# Reshaping a nanobody's interface with a fibronectin type-III domain

The nanobody covers a patch of β-strands and adjoining loops where hydrophobic side chains lie beside acidic ones. This surface belongs to a fibronectin type-III domain-containing protein from the Bacteroidota/Chlorobiota group. All structures and binding effects here are computed rather than measured, and they may be mistaken.

Target sequence: MKSMPVTNVSVTRGDENGEINITWDSLRHAELYVIQYGTGSRGDQKEDVSWKVADIINESNYTIKGLKKSKTYLFRVAAVTAKKQGPWSKTVKKSIDNN

Starting nanobody: QVQLVESGGGSVQAGGSLRLSCAASGQIGKIPATGWFRQAPGKEREGVAALFILFGFTYYADSVKGRFTVSLDNAKNTVYLQMNSLKPEDTALYYCAAATLKRISLVREGSYPYWGQGTQVTVSA

Predicted complex (target, then binder):
């Protein structure tokens, strides 16, 4: 069985400065989701980003905290199904602008 | 209710190995996730490894990936952390933690309601 990528990843401003909310469509077979973020090269979208794990959770939404203002971050999500991590979602970009 | 007791800490030379044990009293088989955390002097506690017990998914912090391995022995109701190629920067008090079935978060320490008392690991140069 092939794992499917997570789709409809959406990143919006969170309640506090430096927070973002990330949501996605759940996958029927997923046991967990791996959420990554990083600071990336501008406009390239290639996988040269130094990705960090925000968390690994069993829901389809998460709030990432502590992001620095005036920085642009890249985000992606992968589902974990039957002990295997599937393909990454499309990368989503979000700038943490002035408060 | 889960009680956790860590053991296996000690002093070792850099490059050496240690195996930490986390013995659980009660219902380890009903615990969906366990984690290992460490706190070095003057630093905040950080997650090092986690195991989602239901199907054996593992997570490792970048600083220990390839050197540390988490495993479970259901018969002994015990989770292990095998630490190889130890470095002085691995010196810390190591804690075992366990989460319930509700919301799972493998990385955040706040999602783990059950904690052991910790076992000291000291790695000399």
């Amino acid at each position: 069985m092939k794992s499917m990528p997570v789709t409809n990843v959406s990143v919006t401003r969170g309640d506090e400065n430096g927070e973002i909310n990330i949501t996605w469509d759940s996958l029927r077979h997923a046991e967990l989701y791996v959420i990554q973020y990083g600071t990336g090269s501008r406009g390239d979208q290639k996988e040269d980003v130094s990705w960090k794990v925000a968390d690994i959770i069993n829901e389809s939404n998460y709030t990432i905290k502590g992001l620095k203002k005036s920085k642009t971050y890249l985000f992606r999500v992968a589902a974990v199904t039957a002990k295997k991590q599937g393909p990454w979602s499309k990368t989503v970009k979000k700038s943490i602008d002035n408060n | 209710q889960v009680q956790l007791v860590e053991s296996g800490g000690g002093s070792v030379q850099a490059g050496g190995s240690l195996r930490l044990s986390c013995a659980a009293s009660g219902q380890i088989g009903k615990i969906p996730a366990t984690g290992w955390f460490r706190q070095a002097p003057g630093k905040e506690r950080e997650g090092v490894a986690a195991l989602f017990i239901l199907f054996g998914f593992t997570y490792y912090a970048d600083s220990v990936k390839g050197r540390f391995t988490v495993s479970l022995d259901n018969a002994k109701n015990t989770v292990y952390l095998q630490m190889n190629s130890l470095k002085p920067e691995d010196t810390a008090l190591y804690y075992c933690a366990a989460a319930t079935l509700k919301r799972i978060s493998l990385v955040r320490e706040g999602s783990y309601p059950y904690w052991g008392q910790g076992t000291q690991v000291t790695v000399s140069a």

Residues are numbered sequentially along each chain, without an antibody numbering scheme. In the starting model, the binder's CDR2 lays aromatic side chains against target residues including L32, V53, I56 and V80. CDR3 runs along the target from D55 to E59, making several hydrogen bonds through its backbone. Each variant is built on the best design so far and compared with it.

## CDR3 at target D55 and CDR2 at target L32

V107A, in CDR3, ranks far worse than the starting design. The valine rests against target D55 and hydrogen-bonds to it through the backbone. With alanine, the calculation finds no reliable placement for the nanobody. Lost packing may contribute in this setting, but there are no trustworthy new contacts to confirm that.

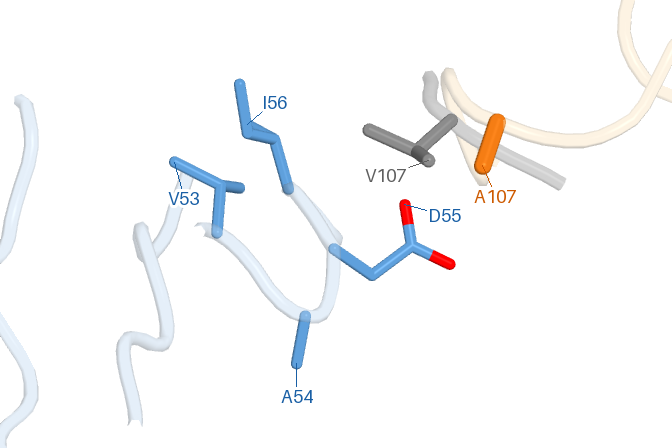
Binder substitution V107A near target V53, A54, D55 and I56, with the old side chain gray, the new one orange and target residues blue. Dashes in these pictures mark polar contacts in a single prediction; the description keeps to bonds found in a majority of the models.

F52I, in CDR2, is predicted to be harmless but brings no gain, so it is not kept. The phenylalanine leans on target L32, whereas isoleucine only grazes it. Binder I104 picks up a contact with L32, which may make up the difference.

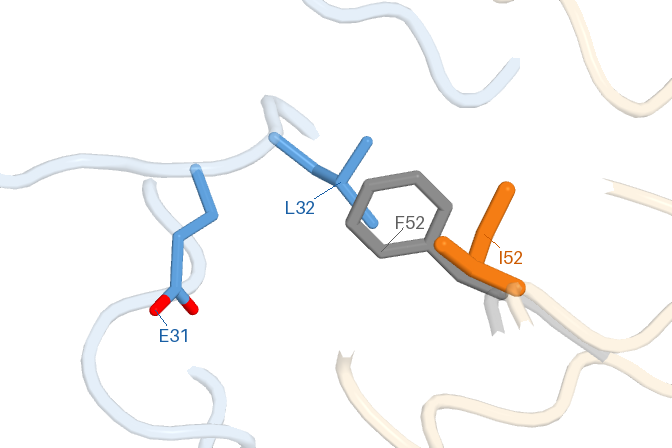
Binder substitution F52I beside target E31 and L32.

A variant combining G29S and K30S in CDR1 with V107A and R108K in CDR3 is strongly disfavored by the calculation. Neither original CDR1 residue has a lasting target contact, while binder R108 forms a salt bridge with target D55 and lies against target Y62. Again, no dependable model of the complex emerges. V107A alone has a similar effect, so the other substitutions cannot be judged.

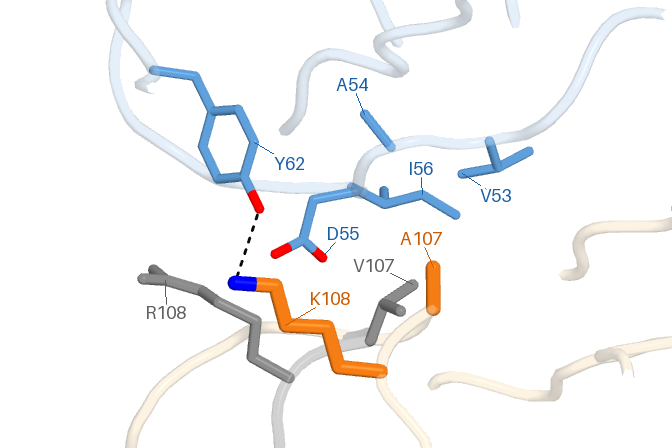
Binder substitutions V107A and R108K with target V53 through I56 and Y62.

V107T ranks worse than the starting design. Threonine has valine's branched shape and keeps its contacts, adding hydrogen bonds to target D55 and the backbone of target A54. Binder F52 also reaches target I56. However, binder R108 loses its salt bridge to D55, suggesting that a new polar group can compete with an existing interaction.

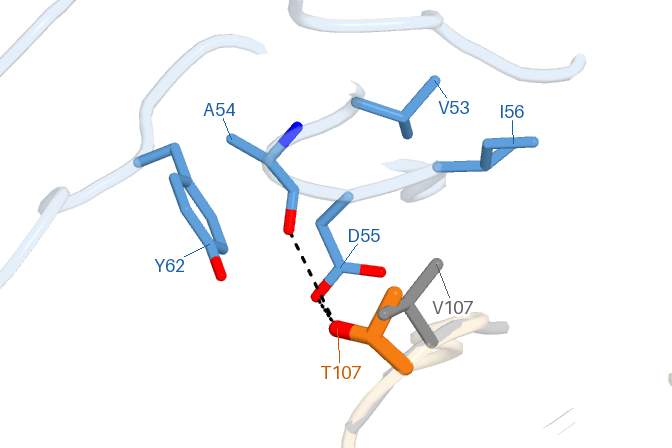
Binder substitution V107T with target A54, D55 and Y62 among its neighbors.

## The CDR2 face and the first half of CDR3

F55H, in CDR2, is favored by the calculation and becomes the best design so far. Phenylalanine lies against target E31, A82 and K83. Histidine stays against E31 and K83, gives up A82 and adds a hydrogen bond to E31. A ring that can donate a hydrogen bond probably suits this acidic neighbor better than a nonpolar one.

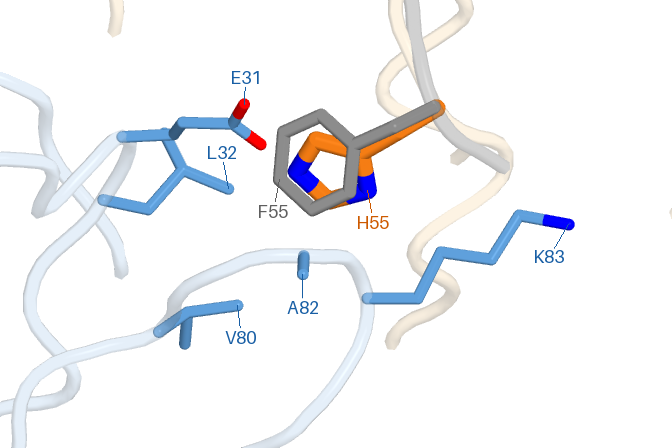
Binder substitution F55H among target E31, L32, V80, A82 and K83.

L101G, in CDR3, is predicted to be helpful and is carried forward with F55H. Neither leucine nor glycine touches the target consistently, so contacts do not explain the gain. Glycine allows backbone angles that other residues resist and might let the loop settle more comfortably.

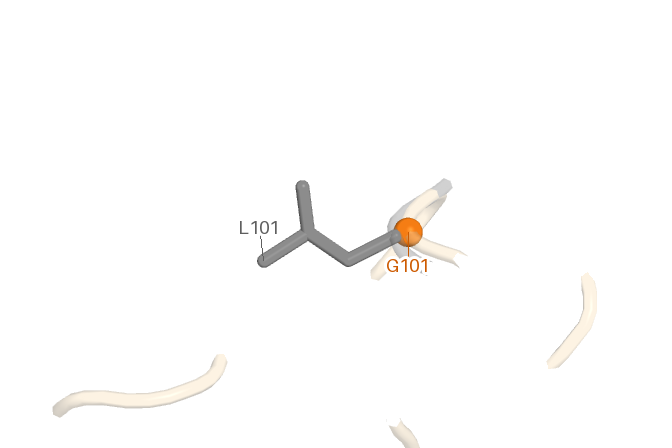
Binder substitution L101G, with no target residue close enough to draw.

With Y59R in CDR2, the design ranks worse. Tyrosine covers target V53 and I56, while arginine retains only I56. A broad ring seems a better partner for these two hydrophobic side chains than a flexible, charged chain that finds no salt bridge.

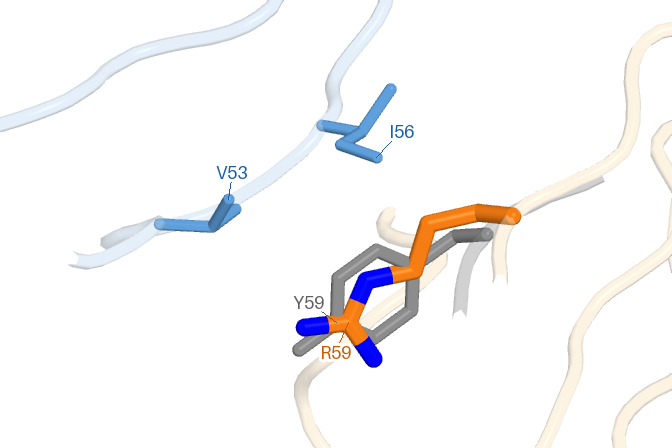
Binder substitution Y59R next to target V53 and I56.

K102R, in CDR3, leaves the ranking about the same, and lysine stays. Both residues hydrogen-bond to target N58 through their backbone. Exchanging one positive side chain for another would be expected to matter little to such a contact.

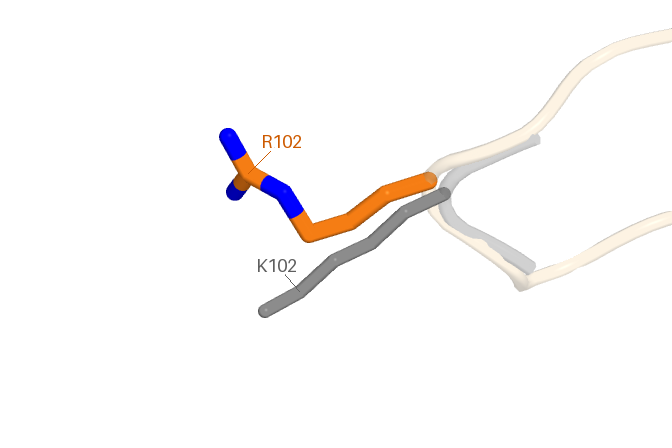
Binder substitution K102R, with no target residue within drawing range.

The calculation favors L54K, in CDR2, and it joins F55H and L101G in the best design so far. Leucine has no persistent target contact, but lysine forms a salt bridge with target E31. The likely benefit is a complementary charge beside the same glutamate that binder H55 engages.

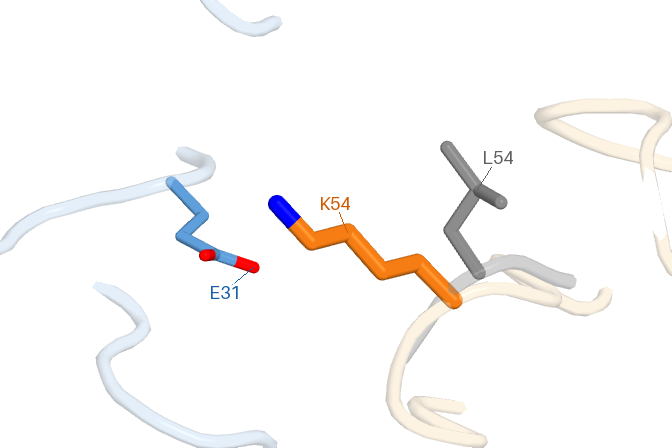
Binder substitution L54K and target E31.

T100V, in CDR3, is predicted to be neutral and is not adopted. Neither side chain makes steady contact with the target, which fits the indifference to replacing a hydroxyl with a methyl group.

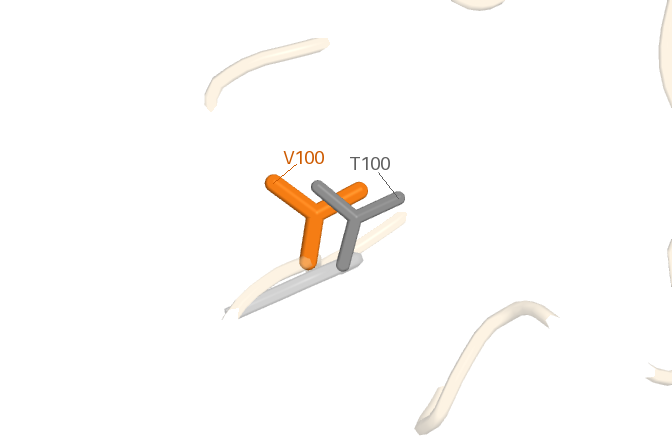
Binder substitution T100V, with no target residue near enough to show.

## CDR3 along the target from D55 to N58

V107S is predicted to be harmful. Serine keeps the backbone hydrogen bond to target D55 and adds hydrogen bonds to target D55 and Y62, but loses valine's packing. Other contacts shift too: binder F52 gains target I56, I57 and N58, while binder H55, F57 and I104 lose their packing against target K83, I56 and N58, respectively. As with threonine, extra hydrogen bonds apparently fail to repay the disturbance elsewhere.

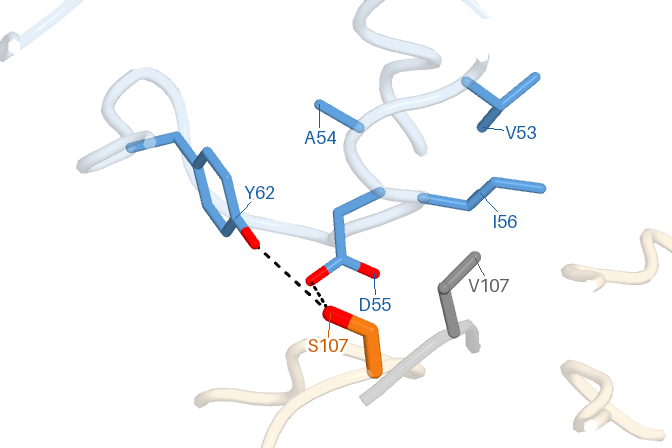
Binder substitution V107S alongside target V53 through I56 and Y62.

I104Q ranks far worse than the best design so far. Isoleucine and glutamine both sit against target N58 and make the same backbone hydrogen bonds to it, so the contacts leave the drop unexplained. One possibility is that isoleucine, hydrophobic and branched at its β-carbon, better supports an extended backbone here.

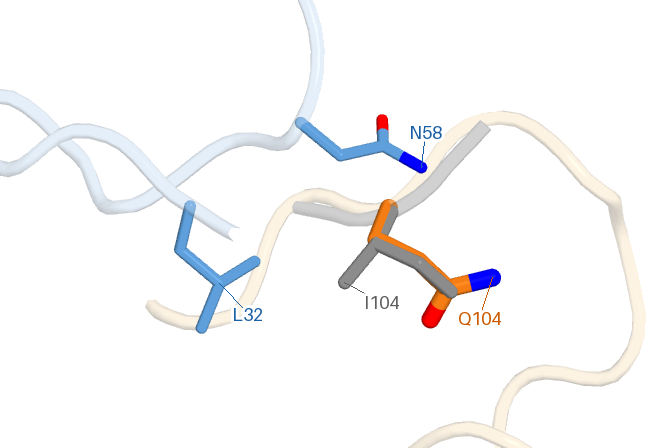
Binder substitution I104Q near target L32 and N58.

R108V ranks about level with the best design so far and is set aside. By this stage, the modelled arginine touches target D55 and Y62 without its original salt bridge. Valine keeps only D55, while binder V107 gains a contact with target I56. The positive charge therefore appears dispensable in this background.

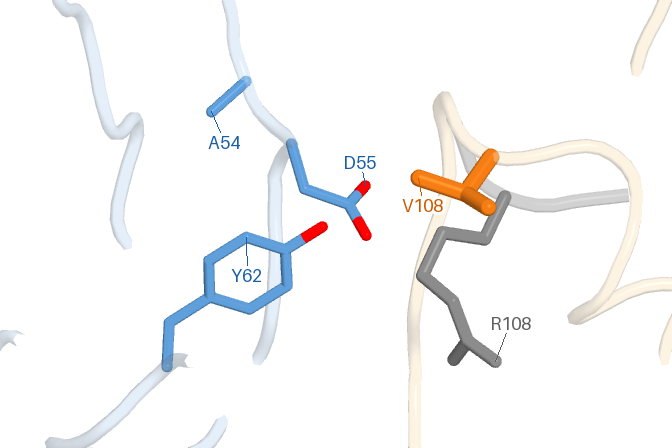
Binder substitution R108V beside target A54, D55 and Y62.

The calculation strongly disfavors L106I. Both isomers lie against target I56, pair with its backbone and make a backbone hydrogen bond to target D55. These unchanged contacts offer no explanation. Moving the branch closer to the main chain may strain a closely fitted segment, even though the substitution looks conservative.

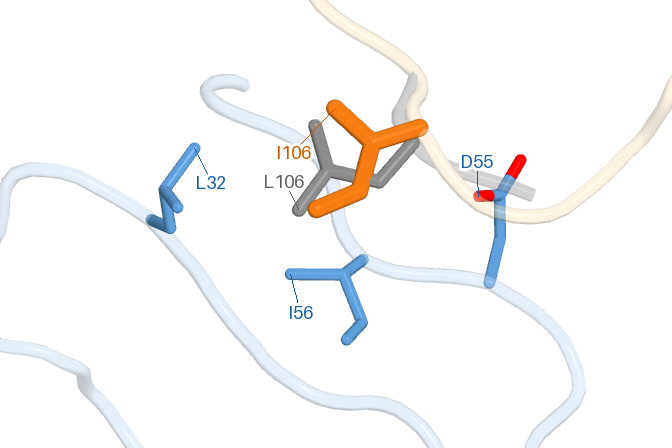
Binder substitution L106I with target L32, D55 and I56.

S105W ranks worse. The small serine hydrogen-bonds to target D55, and tryptophan trades that bond for packing against target I57. Binder R108 gains a backbone hydrogen bond to D55, yet the new contacts seem insufficient to offset the lost hydroxyl or the added bulk.

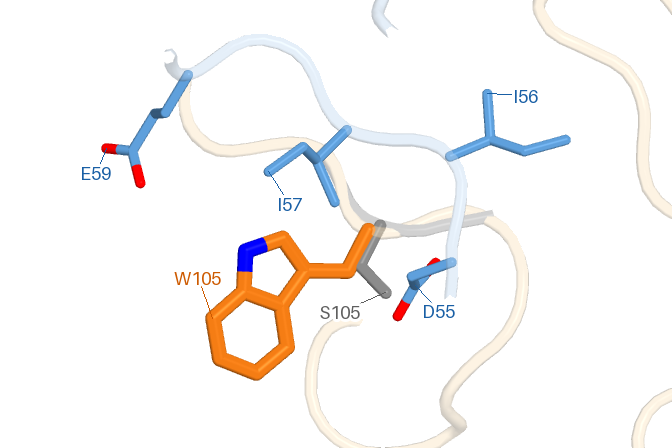
Binder substitution S105W among target D55, I56, I57 and E59.

V107N is predicted to be very harmful. Asparagine preserves valine's contacts with target D55 and adds a hydrogen bond to the backbone of target A54. Meanwhile, binder F57 loses target I56 and gains target Q85. Threonine, serine and asparagine all add hydrogen bonds here and all rank below valine, perhaps because their polar groups must shed water and also unsettle other contacts.

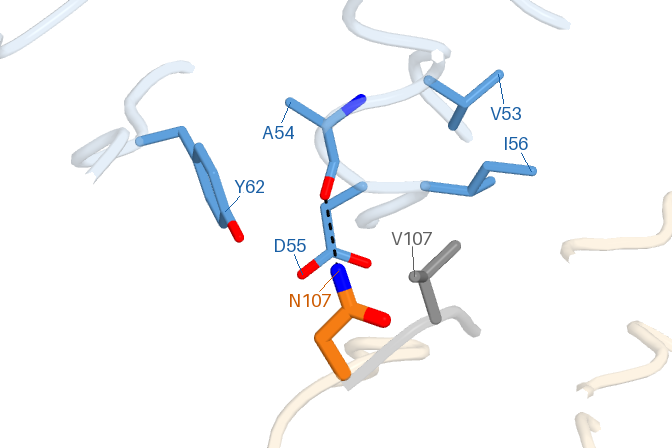
Binder substitution V107N facing target V53 through I56 and Y62.

## Both loops around target L32 and I56

A variant combining F52A and F57L in CDR2 with A99I and V107A in CDR3 ranks better, and all four substitutions are kept. Binder A52 only brushes target L32, where phenylalanine made fuller contact. Binder L57 gives up L32 but still meets target I56 and V80. Binder position 99 has no stable target contact before or after, and A107 retains both of valine's interactions with target D55.

Elsewhere, binder H55 exchanges target K83 for L32, binder Y59 loses target I56, and the binder's framework residue D62 forms a salt bridge with target K52. Smaller side chains may let the nanobody seat differently, but no single substitution can take the credit. V107A, strongly disfavored in the starting design, is accommodated here, so its effect appears to depend on the surrounding sequence.

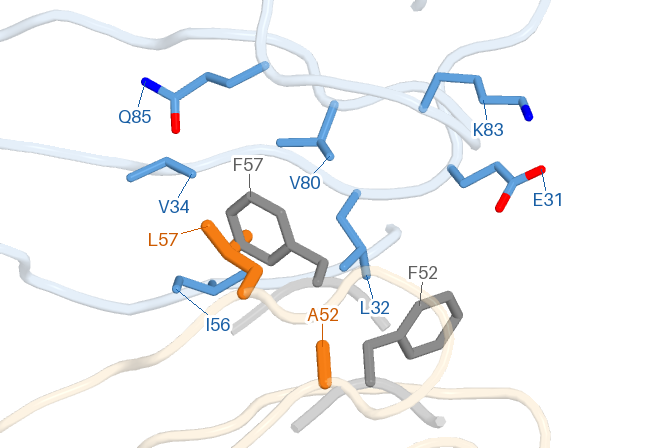
Binder substitutions F57L and F52A with target residues including L32, V34, I56 and V80.

## The whole interface

This variant is the best design overall and ranks far better than the start in the calculation. It carries F52A, L54K, F55H, F57L, A99I, L101G and V107A.

Final nanobody: QVQLVESGGGSVQAGGSLRLSCAASGQIGKIPATGWFRQAPGKEREGVAALAIKHGLTYYADSVKGRFTVSLDNAKNTVYLQMNSLKPEDTALYYCAAITGKRISLAREGSYPYWGQGTQVTVSA

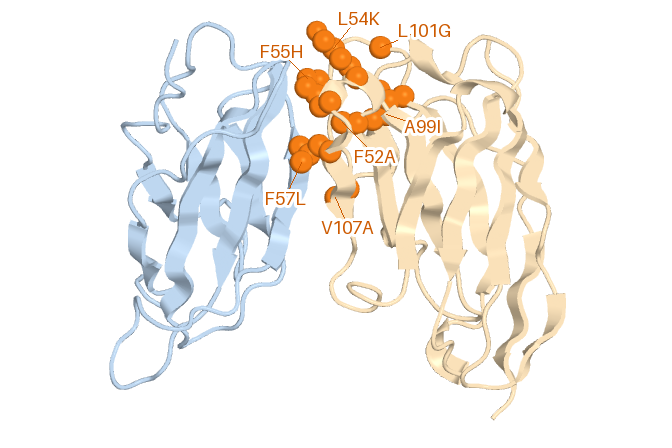
The final complex, with the target pale blue, the binder pale orange and side chains that differ from the start shown as orange spheres.

The predictions favor a binder whose CDR3 backbone hydrogen-bonds to target D55, I56 and N58. Along that segment they prefer isoleucine at 104, a small hydrogen-bonding serine at 105 and leucine at 106. Binder position 107 suits a small nonpolar side chain: valine, or alanine in the final combination. Binder R103 pairs with target E59 in the model, though its contribution is untested.

In CDR2, the predictions favor a positive charge at 54 and a hydrogen-bonding ring at 55, both facing target E31. Hydrophobic contact comes from binder position 57 against target I56 and V80, and from binder Y59 against target V53. Away from direct contact, glycine is preferred to leucine at binder position 101.

The substitutions to avoid, as far as these calculations go, are polar residues at binder positions 104 and 107, isoleucine at 106, a bulky ring at 105 and arginine at 59. Added polar contacts are favored beside target E31, whereas around target D55 the predictions reward preserving the fit over adding hydrogen bonds.